# A nanobody against an HNH nuclease domain-containing protein

A helix-borne tryptophan is the most distinctive residue at this site on the target, an HNH nuclease domain-containing protein. The site also takes in a second helix, which mixes glutamates with branched hydrophobic residues, and a loop lysine. All structures here are computed, so every effect on binding is a prediction rather than a measurement.

Target sequence: MKYAKPKRINQVSKKRQEDNEIYKVIRQEFLSKEYNQKCFIEQCNKQATTIEHTRGRVGYADDWARENGITLFLDVRFWKPCCLEHNLELERNPELSKQYQLSRIHGGKKE

Starting nanobody: EVQLVESGGGVVQPGGSLRLSCVASRITISTNAMAWYRQTPGNQRDWLATINSRGTAKYADSVKGRFTVSRDNAKNTVYLQMNSLRPEDTALYYCRDFDYNYWGQGTLVTVSS

Computed backbone of the complex, before any changes:
């Protein structure tokens, strides 16, 4: 049995590093838009300071996204402007999460 | 109808340069983040560069230092300046609008001696 050295983390995460660089640029642009200034949750008037990934962050939304290399993390079709409080509540509250994610499609891993 | 139209592709020798253009019609892209991708047959499109409305740009490691993305908002156009081209840069090049999630139809770049 041979013992191999662990691989460097950068080799495993190169695709993720690229997606993070893209995210940094387009996140700022998304939240700067006049129509993205308020939290998307009904009756919430708080400033949007985060992005809710309404289909999750892992995988691909559909065959089109997979063919074009657009991970769900960067698929802006499913981004919504969100205040910090609701962004955290959506992680904890399945009923509220289901209400806003009922139109989830494949790739997001939730229904 | 909304279109993104890439142009400027062609055949070039290794070490050469090309400047690609992406002109948008029926939408204004001056407030949008824009990107360049490329694709070879049988593979997913590879990200190359992204530029926001203020001109801040990020690049994939494979092209950093050789490619430069820029924009001319008055002409509703985004550019990709490609220098020190290599045979592995041969691909169909696409521009993308992140706000409306549109793609162009691509412009072919062939790098060969």

Numbering runs sequentially along each chain, with no antibody scheme. At the start, the binder's CDR1 meets target Lys33, and CDR2 lies along target Glu21, Val25 and Glu29. CDR3 and the framework cover target Ile22, Ile26, Ile70 and that tryptophan, Trp64. Every mutation is in the binder and is made on the running best, initially this starting design.

## The helix face and the Ile70 patch

The first design is Ser53→Asp, at a CDR2 serine that hydrogen-bonds to target Glu29 through both backbone and side chain. It seems from the prediction that this variant binds far less strongly than the running best. No reliable bound structure emerges, probably because a hydroxyl donor gives way to a carboxylate that repels the glutamate.

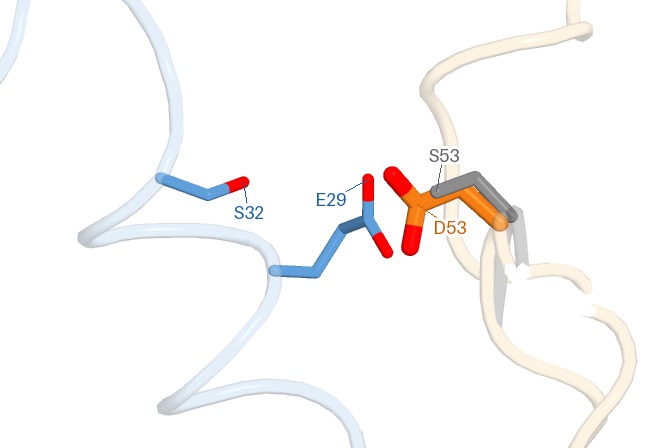
Ser53→Asp laid onto the earlier design's pose near target Glu29 and Ser32, with the old side chain gray, the new one orange and target residues blue. Only one of the repeated predictions is pictured each time, with dashes for its possible hydrogen bonds; the text follows the consensus of the predictions, so the two can differ.

Next comes Thr31→Pro + Thr50→Ser. Thr31 in CDR1 makes backbone and side-chain hydrogen bonds to target Lys33, and Thr50 in CDR2 rests on target Val25. The change seems to hurt predicted binding badly, leaving the placement uncertain. Proline constrains the loop and serine offers the valine less surface, so either could contribute.

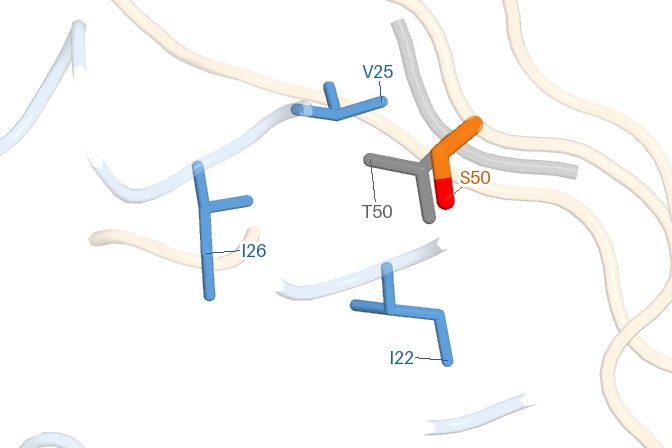
Thr50→Ser with target Ile22, Val25 and Ile26.

Arg96→Leu replaces a CDR3 arginine lying against target Ile70. The predicted effect on binding is favorable, and this design becomes the running best. Leu96 only grazes Ile70, while binder Trp103 gains a hydrogen bond to target Asn68 and Thr31 loses its side-chain bond to target Lys33. Removing a charge from a hydrophobic patch may help, though the contacts do not clearly explain the gain.

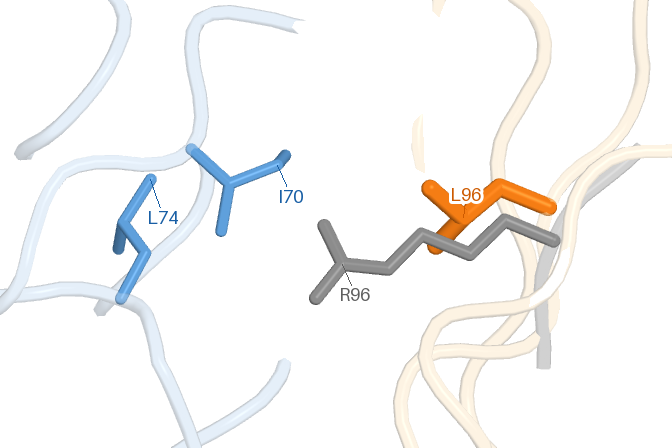
Arg96→Leu with target Ile70 and Leu74.

## Glu29 and the Lys33 loop

Ser53→Met returns to the serine bonded to target Glu29. The expected consequence is weakened binding. Methionine keeps the backbone bond and leans on the glutamate, but the side-chain bond disappears, as does binder Ala33's contact with Glu29. Nonpolar contact appears to be a poor substitute for the hydroxyl.

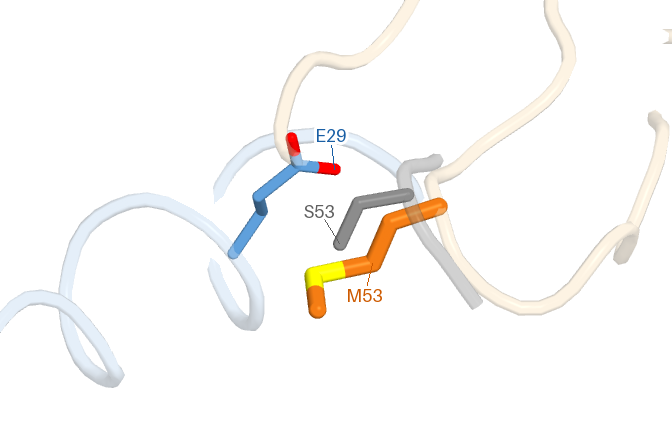
Ser53→Met with target Glu29.

Asn32→Tyr + Ser53→Ala + Lys58→Val alters Asn32, hydrogen-bonded to target Lys33, along with the partner of target Glu29. Lys58 in CDR2 touches target Val25 and forms a salt bridge with target Glu21, close to the like-charged target Lys24. Following these mutations, predicted binding is sharply reduced, with no dependable pose. The combined loss of polar partners is a plausible cause, but no single mutation can be blamed.

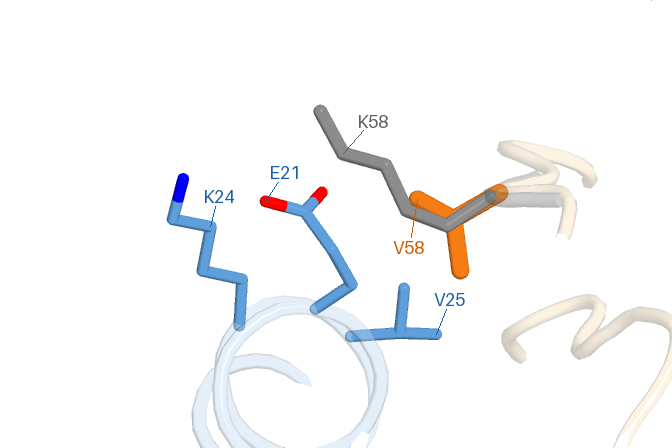
Lys58→Val laid onto the earlier design's pose near target Glu21, Lys24 and Val25.

Thr31→Pro now appears alone, where threonine holds target Lys33 only through its backbone. The model says it weakens the interface. That backbone bond survives, and binder Asn52 gains contact with target Glu29 while Lys58 loses its packing against target Glu21. Proline's rigidity may shift how the loops sit.

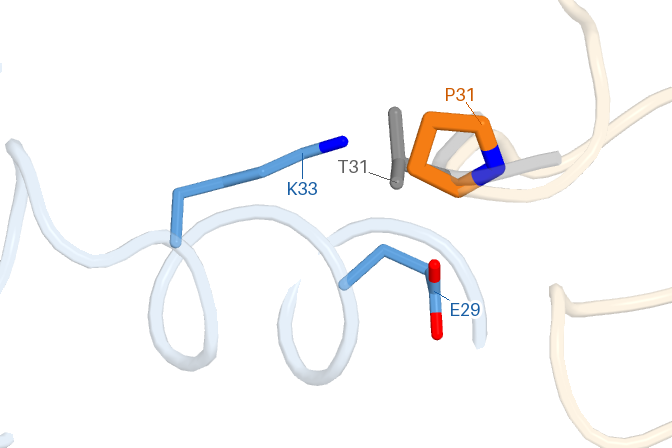
Thr31→Pro with target Glu29 and Lys33.

## The isoleucine pair and the neighboring loops

Ser53→Tyr + Phe98→His changes the serine at target Glu29 and the CDR3 ring that covers target Ile22 and Ile26. It seems that this variant binds much less strongly than the running best, and the model finds no convincing pose. Tyrosine may be too large for the serine's place, and histidine too polar for the isoleucines, but their effects cannot be separated.

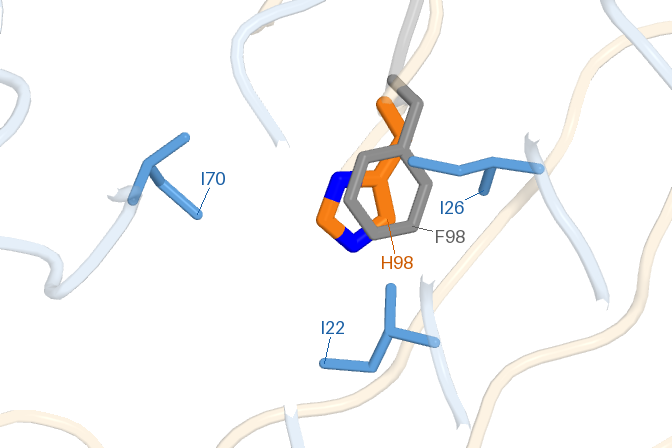
Phe98→His laid onto the earlier design's pose near target Ile22, Ile26 and Ile70.

In Ile51→Met + Phe98→Leu, a CDR2 isoleucine that just brushes target Val25 changes together with the ring on target Ile22 and Ile26. The change seems to hurt predicted binding severely, and the complex is poorly defined. Leucine may cover the isoleucines less well than a flat ring does, although Met51 could also disturb CDR2.

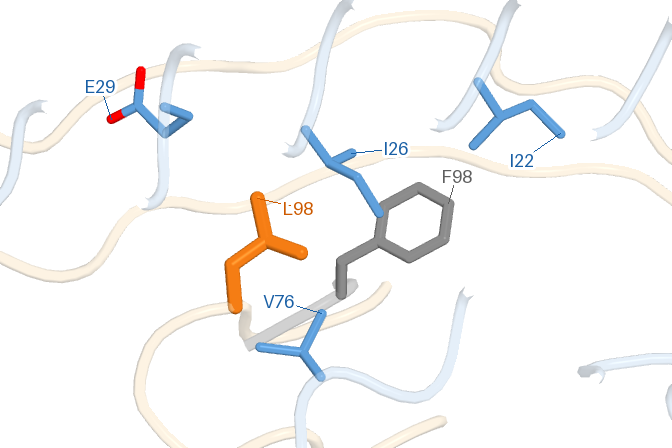
Phe98→Leu with target Ile22, Ile26, Glu29 and Val76.

Asn32→Leu + Ala57→Phe replaces the asparagine bonded to target Lys33 and a CDR2 alanine with no steady target contact. The computed effect on binding is favorable, so both mutations join the running best. Leu32 only skims target Glu29 and Lys33, and Phe57 only skims target Val25. However, binder Asn52 now bonds to the backbone of Val25 and lies against Glu29, and Arg54 meets target Gln28, while Trp103 loses its bond to target Asn68. The pair may work indirectly, seating CDR2 better on the helix.

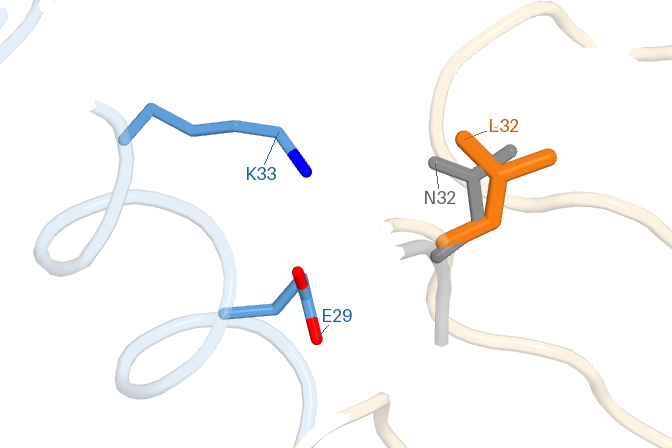
Asn32→Leu with target Glu29 and Lys33.

## Polar partners from Gln28 to Lys33

Asp99→Arg reverses the charge of a CDR3 residue that forms a salt bridge with target Lys33. The predicted consequence is greatly weakened binding. No trustworthy pose remains, most likely because attraction to the lysine turns into repulsion.

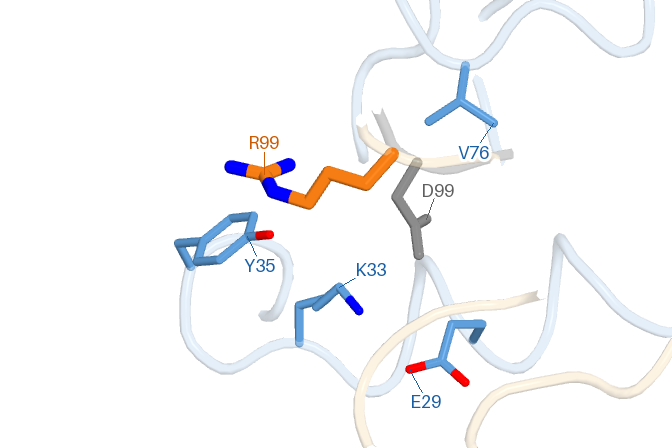
Asp99→Arg laid onto the earlier design's pose near target Glu29, Lys33, Tyr35 and Val76.

Asn52→Leu + Asp99→Thr changes the same aspartate, along with the CDR2 asparagine that bonds to target Gln28 and the Val25 backbone. Following these mutations, modeled binding is heavily reduced and the binder's position is unresolved. Leucine's side chain cannot hydrogen-bond and threonine cannot form a salt bridge, so either loss could account for the result.

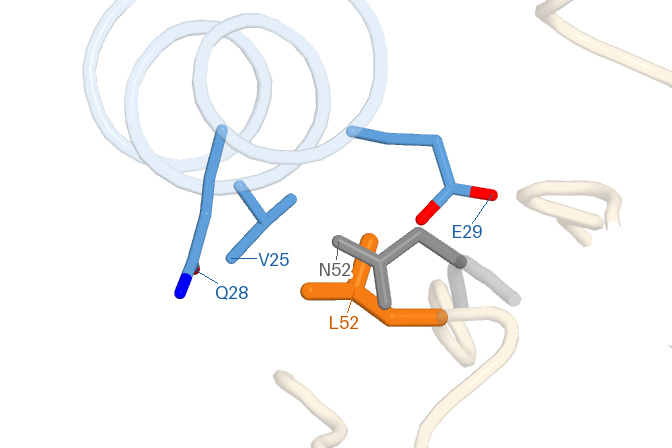
Asn52→Leu with target Val25, Gln28 and Glu29.

Ser53→Pro again replaces the serine that holds target Glu29. The model says it drastically weakens the interface, and offers no firm pose. Proline has neither a hydroxyl nor a backbone NH to donate. That may explain why it costs more than methionine, which keeps the backbone bond.

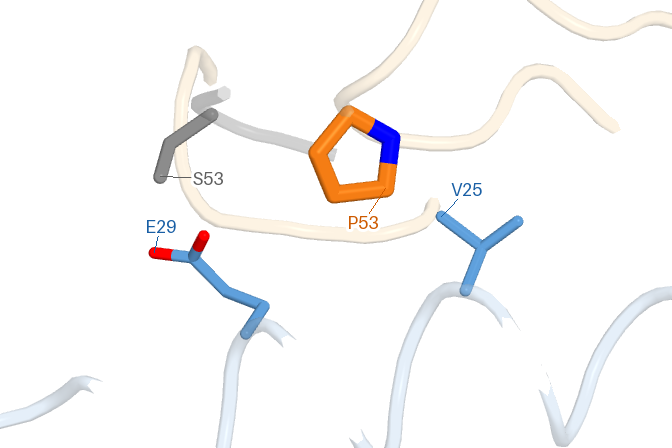
Ser53→Pro with target Val25 and Glu29.

## The hydrophobic surface and its rim

Ala33→Phe + Thr50→Ile + Asn101→Met enlarges residues in each CDR. Binder Ala33 touches target Ile26 and Glu29, Thr50 touches target Val25, and Asn101 touches target Trp64 and Arg77. It seems that the variant binds far less strongly than the running best in the model. Phe33 keeps the alanine's partners, Ile50 adds target Ile22, and Met101 adds target Ile70, Asp75 and Val76. Yet binder Asn52 and Thr56 both lose their hydrogen bonds to target Gln28, suggesting that the added bulk displaces CDR2.

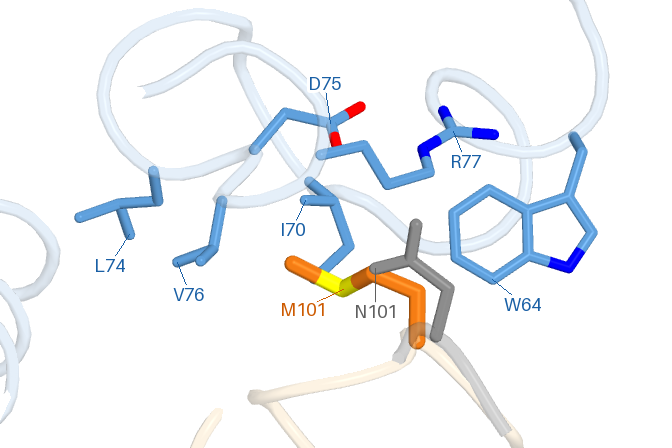
Asn101→Met with target Trp64, Ile70, Leu74, Asp75, Val76 and Arg77.

Thr31→Gln revisits the backbone contact with target Lys33. The change seems to do essentially nothing to predicted binding and is not kept. Glutamine preserves the bond, which fits a position where backbone shape matters more than side-chain identity.

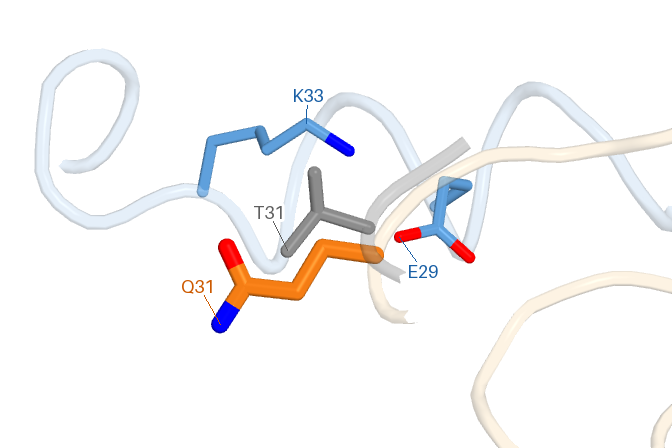
Thr31→Gln with target Glu29 and Lys33.

Phe98→Tyr adds a hydroxyl to the ring, which by now touches target Ile22, Ile26 and Ile70. The predicted effect on binding is about neutral, and the running best stands. Tyrosine stays on Ile22 and Ile26, binder Trp103 picks up Ile70, and Leu96 loses contact with target Trp64. Keeping a ring over the isoleucine pair appears to be enough.

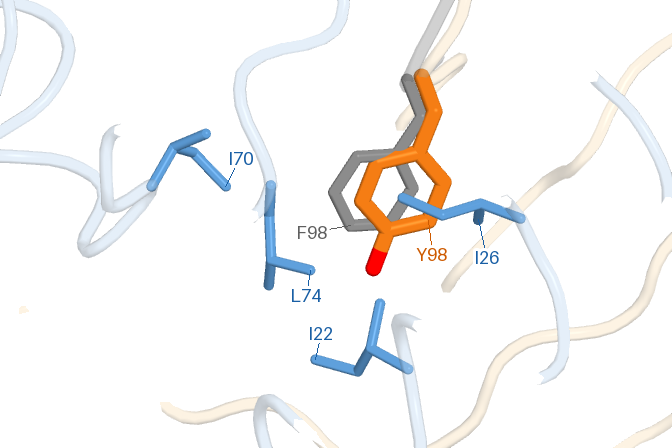
Phe98→Tyr with target Ile22, Ile26, Ile70 and Leu74.

Thr31→Gln + Leu96→Arg + Phe98→Tyr combines the two preceding mutations with a return to arginine at position 96, where leucine now lies against target Trp64 and Ile70. The computed consequence is strengthened binding, and this becomes the running best. Gln31 keeps the bond to target Lys33, Tyr98 covers target Ile22 and Ile26, and Arg96 only grazes Ile70. Framework Gln44 and Arg45 lose their hydrogen bonds to target Arg66 and Asn68, respectively.

These contacts do not explain the gain. Gln31 and Tyr98 are each neutral alone and leucine is favored earlier, so the preference at position 96 probably depends on its surroundings.

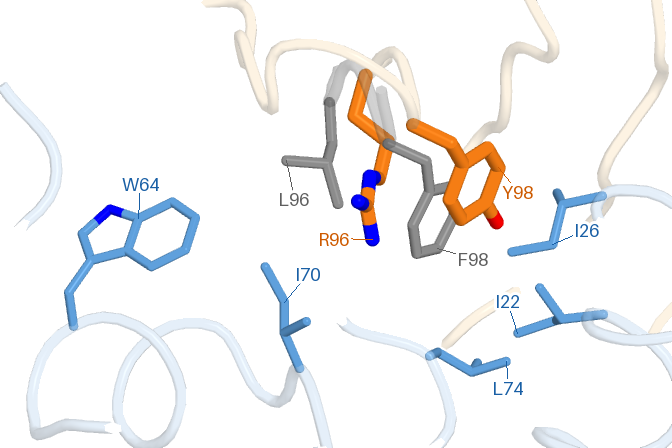
Phe98→Tyr and Leu96→Arg with target Ile22, Ile26, Trp64, Ile70 and Leu74.

Tyr98→Ile removes the ring from target Ile22 and Ile26. Following this mutation, predicted binding is greatly reduced. Isoleucine reaches Ile26 but not Ile22, even as the framework bonds to target Arg66 and Asn68 return and Arg96 settles against target Ile70. Spanning both isoleucines seems to matter more than those outer contacts.

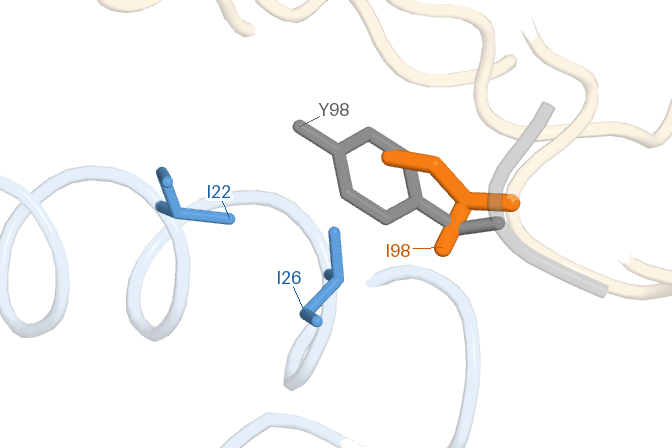
Tyr98→Ile with target Ile22 and Ile26.

Leu32→Asp + Asn101→Arg puts charges where Leu32 brushes target Glu29 and Lys33 and where Asn101 rests on target Trp64. The model says the interface is left about as strong as before, and neither mutation is kept. Asp32 remains at the fringe, while Arg101 touches Trp64 and the like-charged target Arg77. Binder Thr56 gains contact with target Val25, and Trp103 bonds to target Asn68. Both positions may be tolerant, or gains and losses may cancel.

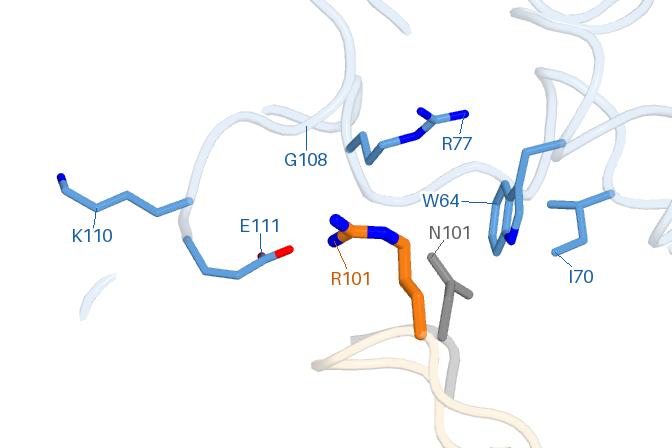
Asn101→Arg with target Trp64, Ile70, Arg77, Gly108, Lys110 and Glu111.

## The whole interface

The best design overall carries Thr31→Gln + Asn32→Leu + Ala57→Phe + Phe98→Tyr, with the original Arg96 restored. It is predicted to bind far better than the starting design, with a confidently modeled interface.

Final nanobody: EVQLVESGGGVVQPGGSLRLSCVASRITISQLAMAWYRQTPGNQRDWLATINSRGTFKYADSVKGRFTVSRDNAKNTVYLQMNSLRPEDTALYYCRDYDYNYWGQGTLVTVSS

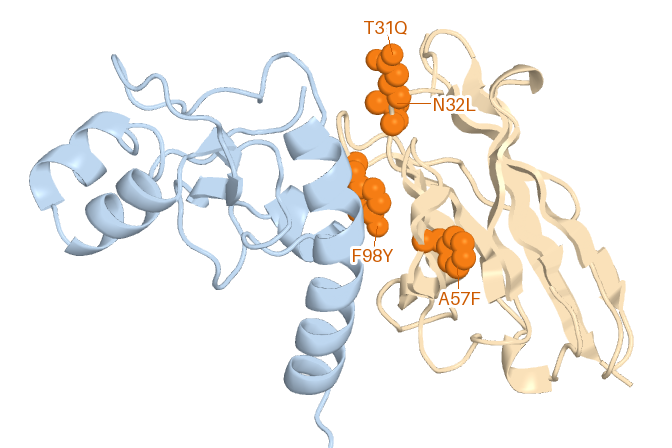
The final complex, with the target pale blue, the binder pale orange and side chains that differ from the start shown as orange spheres.

The predictions favor an aromatic ring, phenylalanine or tyrosine, at binder position 98 over target Ile22 and Ile26. They also favor serine at 53 to hydrogen-bond to target Glu29, and aspartate at 99 to pair with target Lys33.

Along the helix, the best model has Asn52 and Thr56 bonded to target Gln28, Lys58 paired with target Glu21, Thr50 on target Val25, and framework Trp47 across target Glu18, Glu21 and Ile22. These are worth preserving, though none is tested alone. Positions 31, 32, 96 and 101 look more adaptable, and the framework bonds to target Arg66 and Asn68 appear dispensable.

The predictions argue against proline at 31 or 53, an acidic or bulky side chain at 53, a positive charge at 99, a branched aliphatic residue in place of the ring at 98, and enlarging 33, 50 and 101 together.